Researcher: An exposed tyrosine sits on a short helix of our target, large ribosomal subunit protein bL9 from the Patescibacteria group.

Target sequence: MKVILSQDIENLGKKLDVKEVADGYARNFLIPNNLAKPATEATLKELATAKETLEKQAEEDLKVQEEVASQLDGQEIEMAVKCDDSGKIYGSITAVKIAKAIKDKGFDIKKNQIKLVEPIKEVGEYDDVLIEFPHGLEAKIKIIVTEEPKKEL

Starting 66-residue minibinder: SKLSEKELKEELKFTRGMMQGPYKVFLQKLAAAKSDAEKEALTNNYMSVMGDVMGQAREAVERYLQ

In silico complex, binder last:
Amino acid sequence: MKVILSQDIENLGKKLDVKEVADGYARNFLIPNNLAKPATEATLKELATAKETLEKQAEEDLKVQEEVASQLDGQEIEMAVKCDDSGKIYGSITAVKIAKAIKDKGFDIKKNQIKLVEPIKEVGEYDDVLIEFPHGLEAKIKIIVTEEPKKEL
Amino acid sequence: SKLSEKELKEELKFTRGMMQGPYKVFLQKLAAAKSDAEKEALTNNYMSVMGDVMGQAREAVERYLQ
């Protein structure tokens, strides 16, 4: 019988795929476990509506992500840090710290979106720090690492 | 209708993939089962589901050999 998958199933297919399987497999495994539903005229109509809704939601998300990427692209993010006399940082600047600095500037960017080859360990200017967005969108920012003013010892 | 060798290989791969879910669910439910009657029912259902998977694979082989 034909079934519509209700979720991604490893080695079987993706959510909303229509698959042909043995009747007992569907009736005694897929359907009772909420892994699929029968492909009827009603469920196929629901499938078409669900796909349209997902496409509309993806288009709306793309517009939001395009706006964020456009606003963030070319931004300069200044980070003041403690360092030694040679400009070496006590510790390092990681994607986590960059994500926090970006959030403080009003952009909600997760650490896994920041493509940093290695943690920043010295003061200086770091051009073209890549931020990846959904839908293949990108932004490039400049990280400006400066020495934090030393307080009284 | 007759299957090509390529179509047979794809169907056999698909039926192999069908086995993974039932096996995992069976082991989980068997571990949580409280009575011998419940364990027997789970085993019978698992064997029936796996029989259906094997039947689908056998049908593909028969169509290839037509």
């Amino acid at each position: 019988m034909k079934v519509i998958l209700s979720q991604d199933i490893e080695n079987l297919g993706k959510k909303l795929d229509v698959k042909e399987v043995a009747d007992g497999y569907a009736r005694n495994f897929l359907i009772p476990n909420n892994l699929a539903k029968p492909a009827t005229e009603a469920t196929l109509k629901e499938l078409a509506t669900a796909k349209e809704t997902l496409e509309k939601q993806a288009e709306e998300d793309l517009k939001v992500q395009e706006e964020v990427a456009s606003q963030l692209d070319g931004q300069e993010i200044e980070m003041a840090v403690k360092c030694d006399d040679s400009g070496k940082i006590y510790g390092s600047i990681t994607a986590v710290k960059i994500a926090k600095a970006i959030k403080d500037k009003g952009f909600d960017i997760k650490k896994n979106q920041i493509k940093l080859v290695e943690p920043i360990k010295e003061v200086g200017e770091y051009d073209d720090v890549l931020i990846e967005f959904p839908h293949g969108l990108e932004a490039k920012i400049k990280i400006i690492v400066t020495e934090e003013p030393k307080k009284e010892l | 209708s007759k299957l090509s060798e390529k179509e047979l290989k794809e169907e056999l791969k698909f039926t192999r993939g069908m086995m993974q879910g039932p096996y995992k669910v069976f082991l989980q439910k068997l571990a949580a089962a409280k009575s011998d009657a419940e364990k027997e029912a789970l085993t019978n259902n698992y064997m029936s589901v796996m029989g259906d998977v094997m039947g689908q694979a056998r049908e593909a082989v028969e169509r290839y050999l037509q």

How do they meet?

Modeller: Two binder helices surround that tyrosine, Tyr25, and reach the target's Val21 and Phe29 on either side. Every structure and outcome here is computed, and none is measured. Each variant is compared with the template, the best design so far.

Researcher: With R16E and M47F, is the predicted binder stronger or weaker?

Modeller: Stronger, and both mutations enter the template. Neither position touches the target steadily, before or after, so contacts don't explain the gain or apportion the credit.

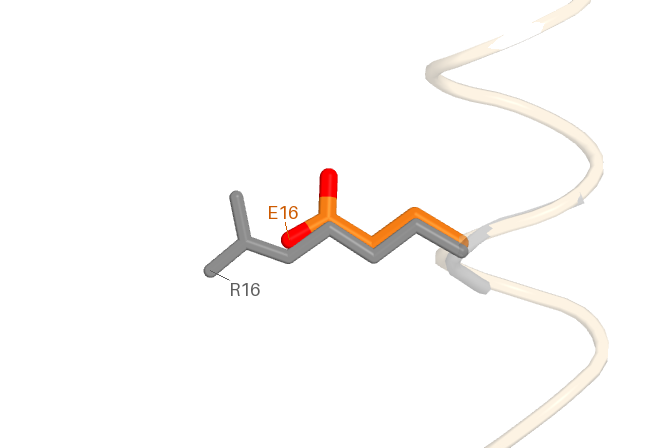
R16E, with no target residue near enough to draw; close-ups show old side chains in gray, new ones in orange and target residues in blue. Only one of the repeated predictions is pictured each time, with dashes for its possible hydrogen bonds; the discussion ignores those that don't recur across predictions.

Researcher: What is the expected outcome of V49Y?

Modeller: Binding is likely much impaired. Val49, on the binder's second helix, nestles against the target's Tyr25, Asn28 and Phe29. Tyrosine is probably too big for that space, and no reliable pose emerges.

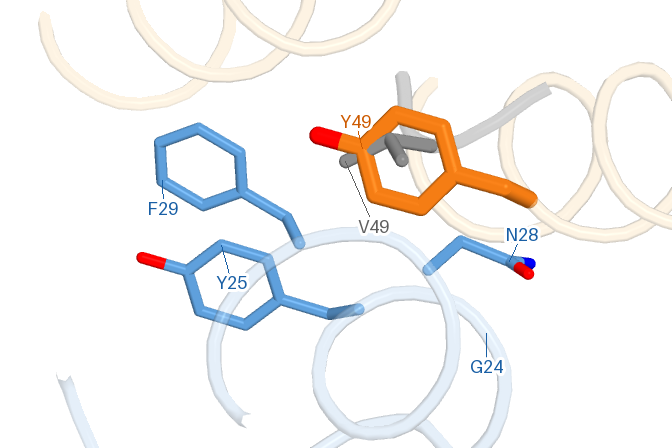
V49Y beside target Gly24, Tyr25, Asn28 and Phe29.

Researcher: Do D52P and Q56K together damage binding?

Modeller: They do; predicted binding suffers badly, with no convincing placement. On the second helix, Asp52 lies against target Gly24, while Gln56 touches target Val21 and hydrogen-bonds to the backbone of Ala22. Proline may distort the helix and lysine may forfeit that bond, but their effects can't be separated.

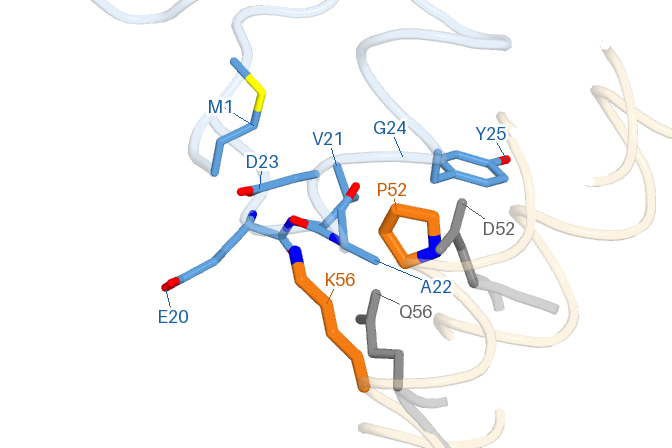
D52P and Q56K, overlaid on the template's pose, near target Val21, Ala22, Gly24 and Tyr25.

Researcher: Does M18I give the target a stronger partner?

Modeller: No, a far weaker one is predicted. Met18, on the first helix, contacts the target's Val21 and Tyr25. Isoleucine keeps Tyr25, including the hydrogen bond from the binder's backbone, but trades Val21 for Leu12. Despite new hydrogen bonds elsewhere, binder Phe14 loses target Lys19 and Val21, and binder Gln20 loses its bond to Asn11. The branched side chain seems to unseat the helix.

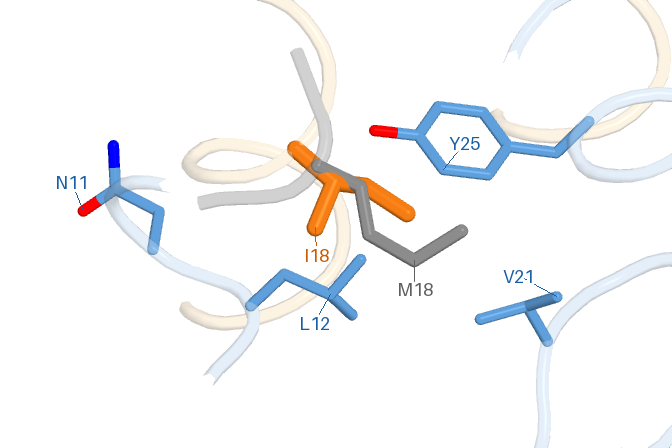
M18I with target Asn11, Leu12, Val21 and Tyr25.

Researcher: What would you expect from Q20Y with N45H?

Modeller: Roughly unchanged binding, so the template stays. Binder Tyr20 rests against target Asn11 without glutamine's hydrogen bond. On the second helix, His45 preserves asparagine's bond to the backbone of target Asn28 and adds packing there. Gains and losses may cancel.

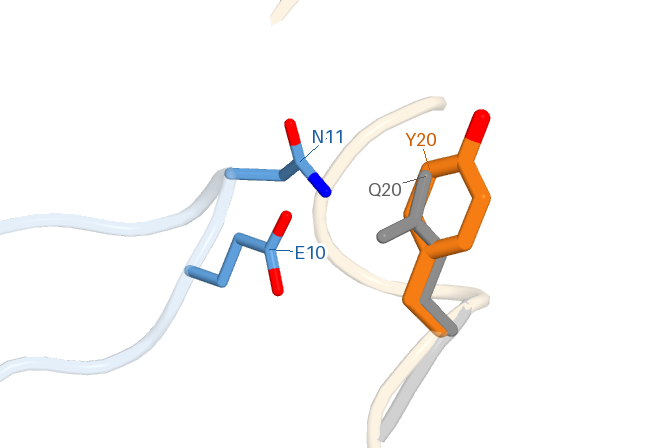
Q20Y beside target Glu10 and Asn11.

Researcher: Would you call F14Y stronger or weaker?

Modeller: Much weaker in the prediction, which finds no settled pose. Phe14, on the first helix, lies against the target's Leu12, Lys19 and Val21. The added hydroxyl may be crowded or left without a partner on this largely nonpolar surface.

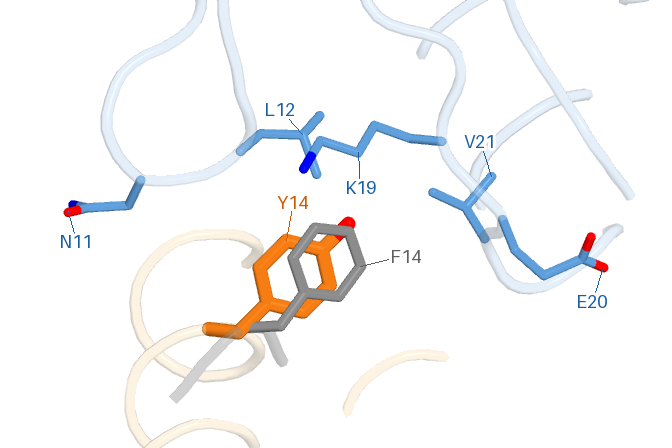
F14Y with target Leu12, Lys19 and Val21.

Researcher: How is M18Q expected to compare with the template?

Modeller: Likely far worse, with no dependable pose. Glutamine has similar reach to methionine but brings a polar amide to the target's Val21 and Tyr25. Taken with isoleucine, this suggests the position needs both hydrophobicity and a flexible, unbranched shape.

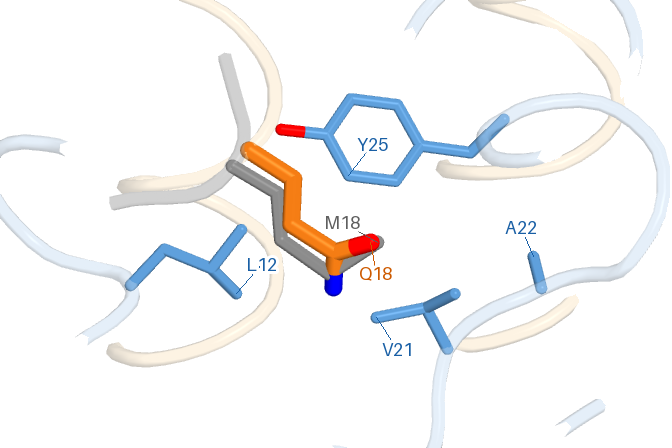
M18Q with target Leu12, Val21, Ala22 and Tyr25.

Researcher: Does Q56Y harm binding?

Modeller: Yes, severely, according to the prediction, and the binder's placement becomes uncertain. A rigid ring probably cannot reproduce glutamine's fit against target Val21 while bonding to the backbone of Ala22.

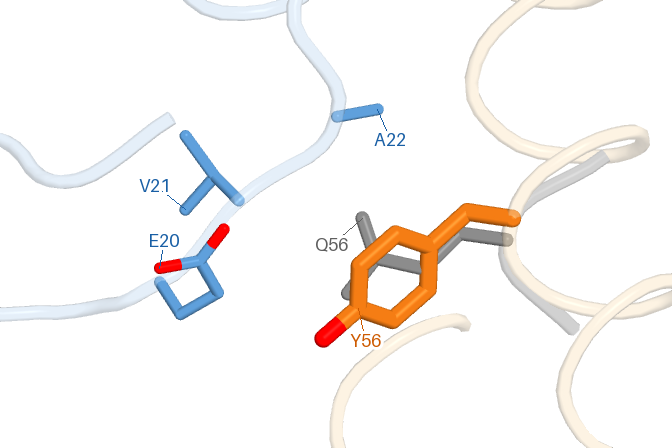
Q56Y near target Glu20, Val21 and Ala22.

Researcher: Does P22W make a stronger partner?

Modeller: No, the modelled partner is much weaker and has no trustworthy pose. Pro22, on the first helix, fits against the target's Tyr25 and Phe29. Tryptophan may simply be too large beside those rings.

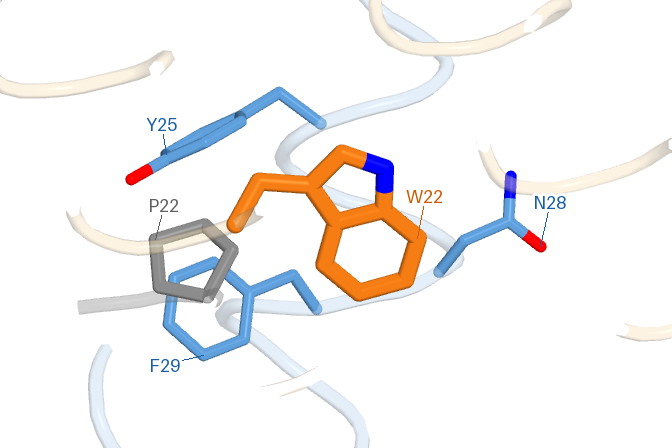
P22W with target Tyr25, Asn28 and Phe29.

Researcher: What should we expect from K29Y with D52H?

Modeller: Expect much weaker binding. The binder's Lys29, on the first helix, hydrogen-bonds to target Asn33, and Asp52 sits close against target Gly24. With rings at both positions no clear pose appears, and either could be responsible.

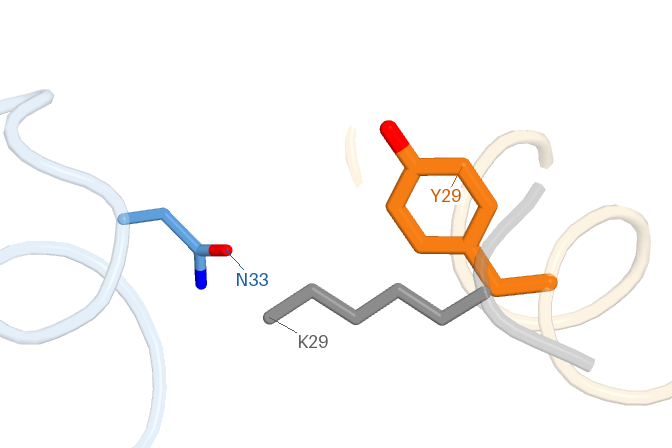
K29Y, overlaid on the template's pose, near target Asn33.

Researcher: Is D52S stronger or weaker?

Modeller: Neither; predicted binding is comparable, and the template keeps aspartate. Serine still touches target Gly24, suggesting that a small side chain suffices and the negative charge is dispensable.

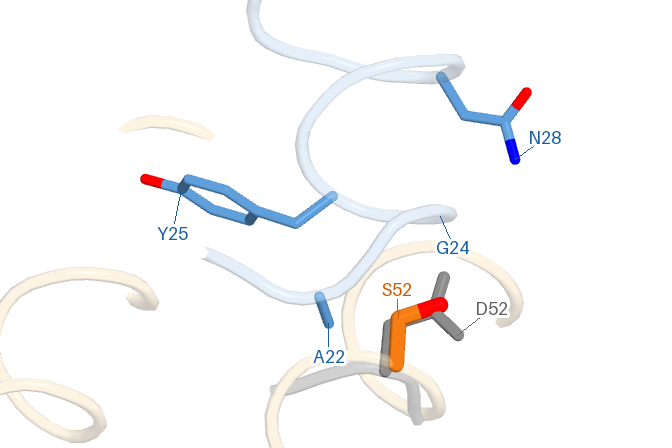
D52S with target Ala22, Gly24, Tyr25 and Asn28.

Researcher: What is the outlook for G21L?

Modeller: Binding is likely improved, and this becomes the template. Gly21, on the binder's first helix, only grazes target Phe29. Leucine reaches both Phe29 and Leu35, plausibly filling an empty hydrophobic space. It also generally suits a helix better than glycine.

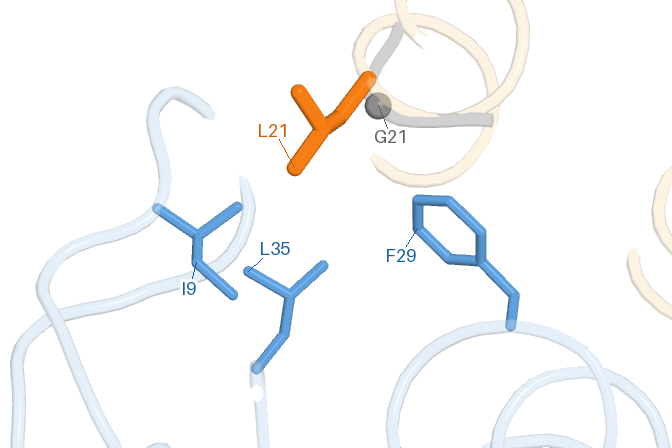
G21L with target Ile9, Phe29 and Leu35.

Researcher: Does L21N damage binding?

Modeller: It does; predicted binding falls. Asparagine keeps target Phe29 and hydrogen-bonds to the backbone of Glu10, which also gains a salt bridge with binder Lys24. But contact with target Leu35 disappears, and the polar additions apparently don't repay the lost hydrophobic packing. Leucine stays.

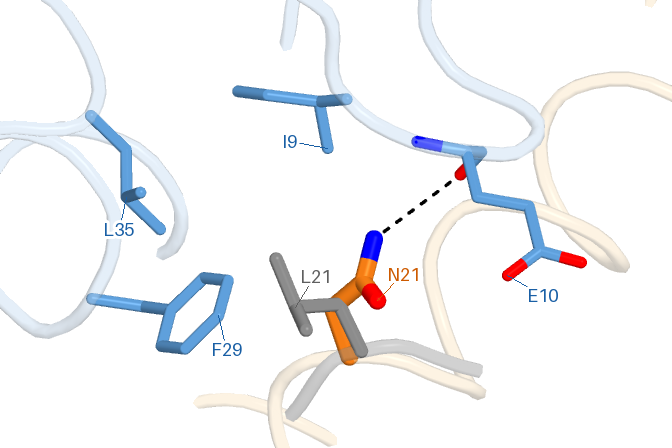
L21N with target Ile9, Glu10, Phe29 and Leu35.

Researcher: Do D52K and Q56Y give the target a stronger partner?

Modeller: No, a far weaker one is expected, with no credible pose. The binder's contacts with target Gly24, Val21 and Ala22 are all at stake. Q56Y alone already has this effect in the earlier template, so we learn little about lysine.

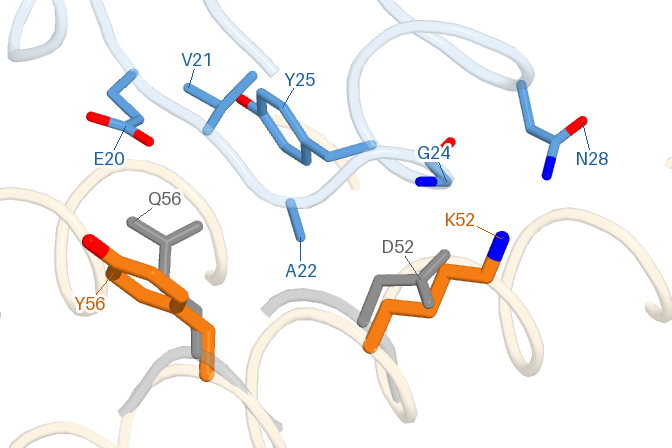
D52K and Q56Y, overlaid on the template's pose, near target Val21, Ala22, Gly24 and Tyr25.

Researcher: What would you expect from Q56I?

Modeller: Much weaker binding, probably. Isoleucine touches target Ala22 but cannot hydrogen-bond through its side chain. Target Val21 loses contact with this position and with binder Phe14 and Met18, and Phe14 also leaves Lys19. Glutamine's bond may hold this whole end of the interface in register.

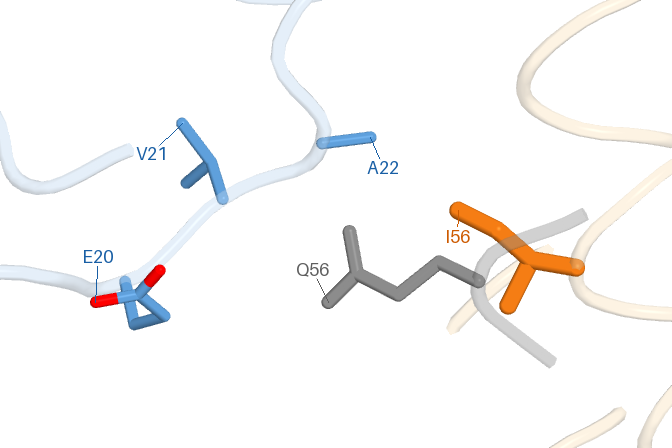
Q56I near target Glu20, Val21 and Ala22.

Researcher: Would P22L be stronger or weaker?

Modeller: Stronger, by prediction, and it joins the template. Leucine keeps target Phe29 but gives up Tyr25. Binder Met18 gains target Leu12, while binder Leu21 loses Leu35 and Gln20 loses packing against Asn11. That mixed exchange doesn't clearly explain the gain. Replacing proline may steady the helix, with leucine fitting where tryptophan seemingly cannot.

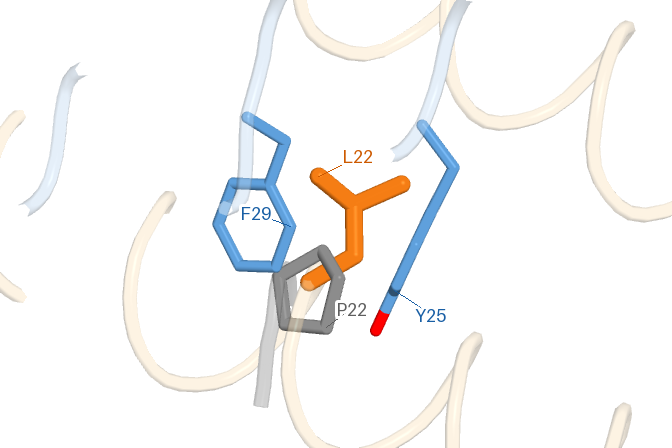
P22L with target Tyr25 and Phe29.

Researcher: How are Q20E and K29Q expected to compare with the template?

Modeller: Likely comparable, so neither is carried forward. Binder Glu20 still hydrogen-bonds to target Asn11, and Gln29 to Asn33. These neutral amides apparently accept partners of differing charge.

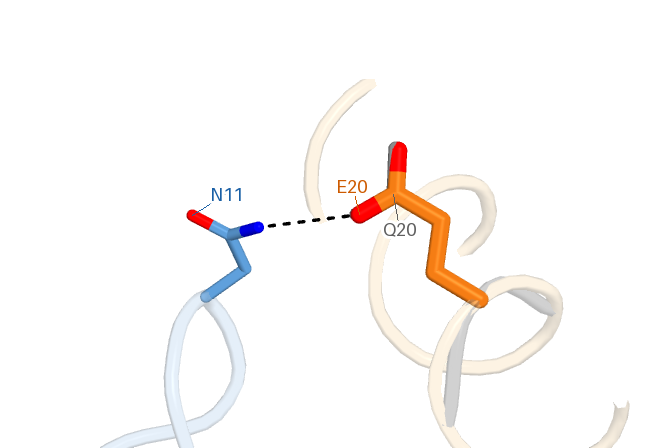
Q20E beside target Asn11.

Researcher: Which design comes out best overall?

Modeller: The one carrying R16E, M47F, G21L and P22L. It has a confidently modelled interface and is predicted to bind far better than the start.

Final sequence: SKLSEKELKEELKFTEGMMQLLYKVFLQKLAAAKSDAEKEALTNNYFSVMGDVMGQAREAVERYLQ

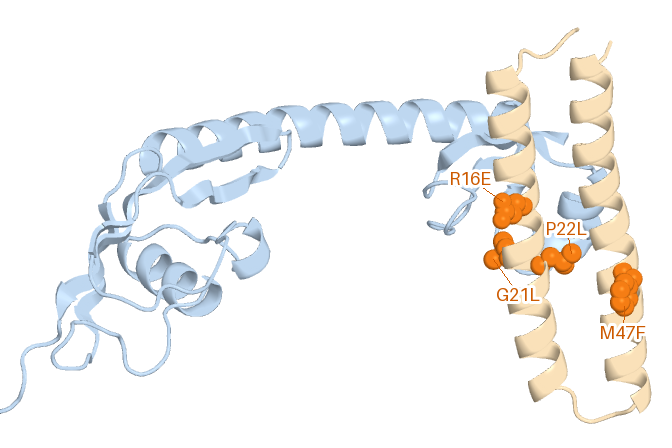
The final complex, with the target pale blue, the binder pale orange and side chains that differ from the start as orange spheres.

Researcher: What does this target want from a binder?

Modeller: The predictions favor closely fitted nonpolar side chains over the target's Leu12, Val21, Tyr25 and Phe29. On the binder, that means phenylalanine at 14, flexible methionine at 18 and compact valine at 49, with Val53 alongside target Tyr25. Leucines at 21 and 22 join binder Val25 around target Phe29, and in the final model Leu21 also reaches target Ile9.

Among the binder's polar positions, they favor glutamine at 56, bonded to the backbone of target Ala22, and a small residue at 52 against target Gly24. Positions 20, 29 and 45 look more tolerant, though only paired mutations support that.

They disfavor large rings at binder positions 22, 49 and 56, a hydroxyl on Phe14, isoleucine at 18 or 56, and polar amides at 18 or 21.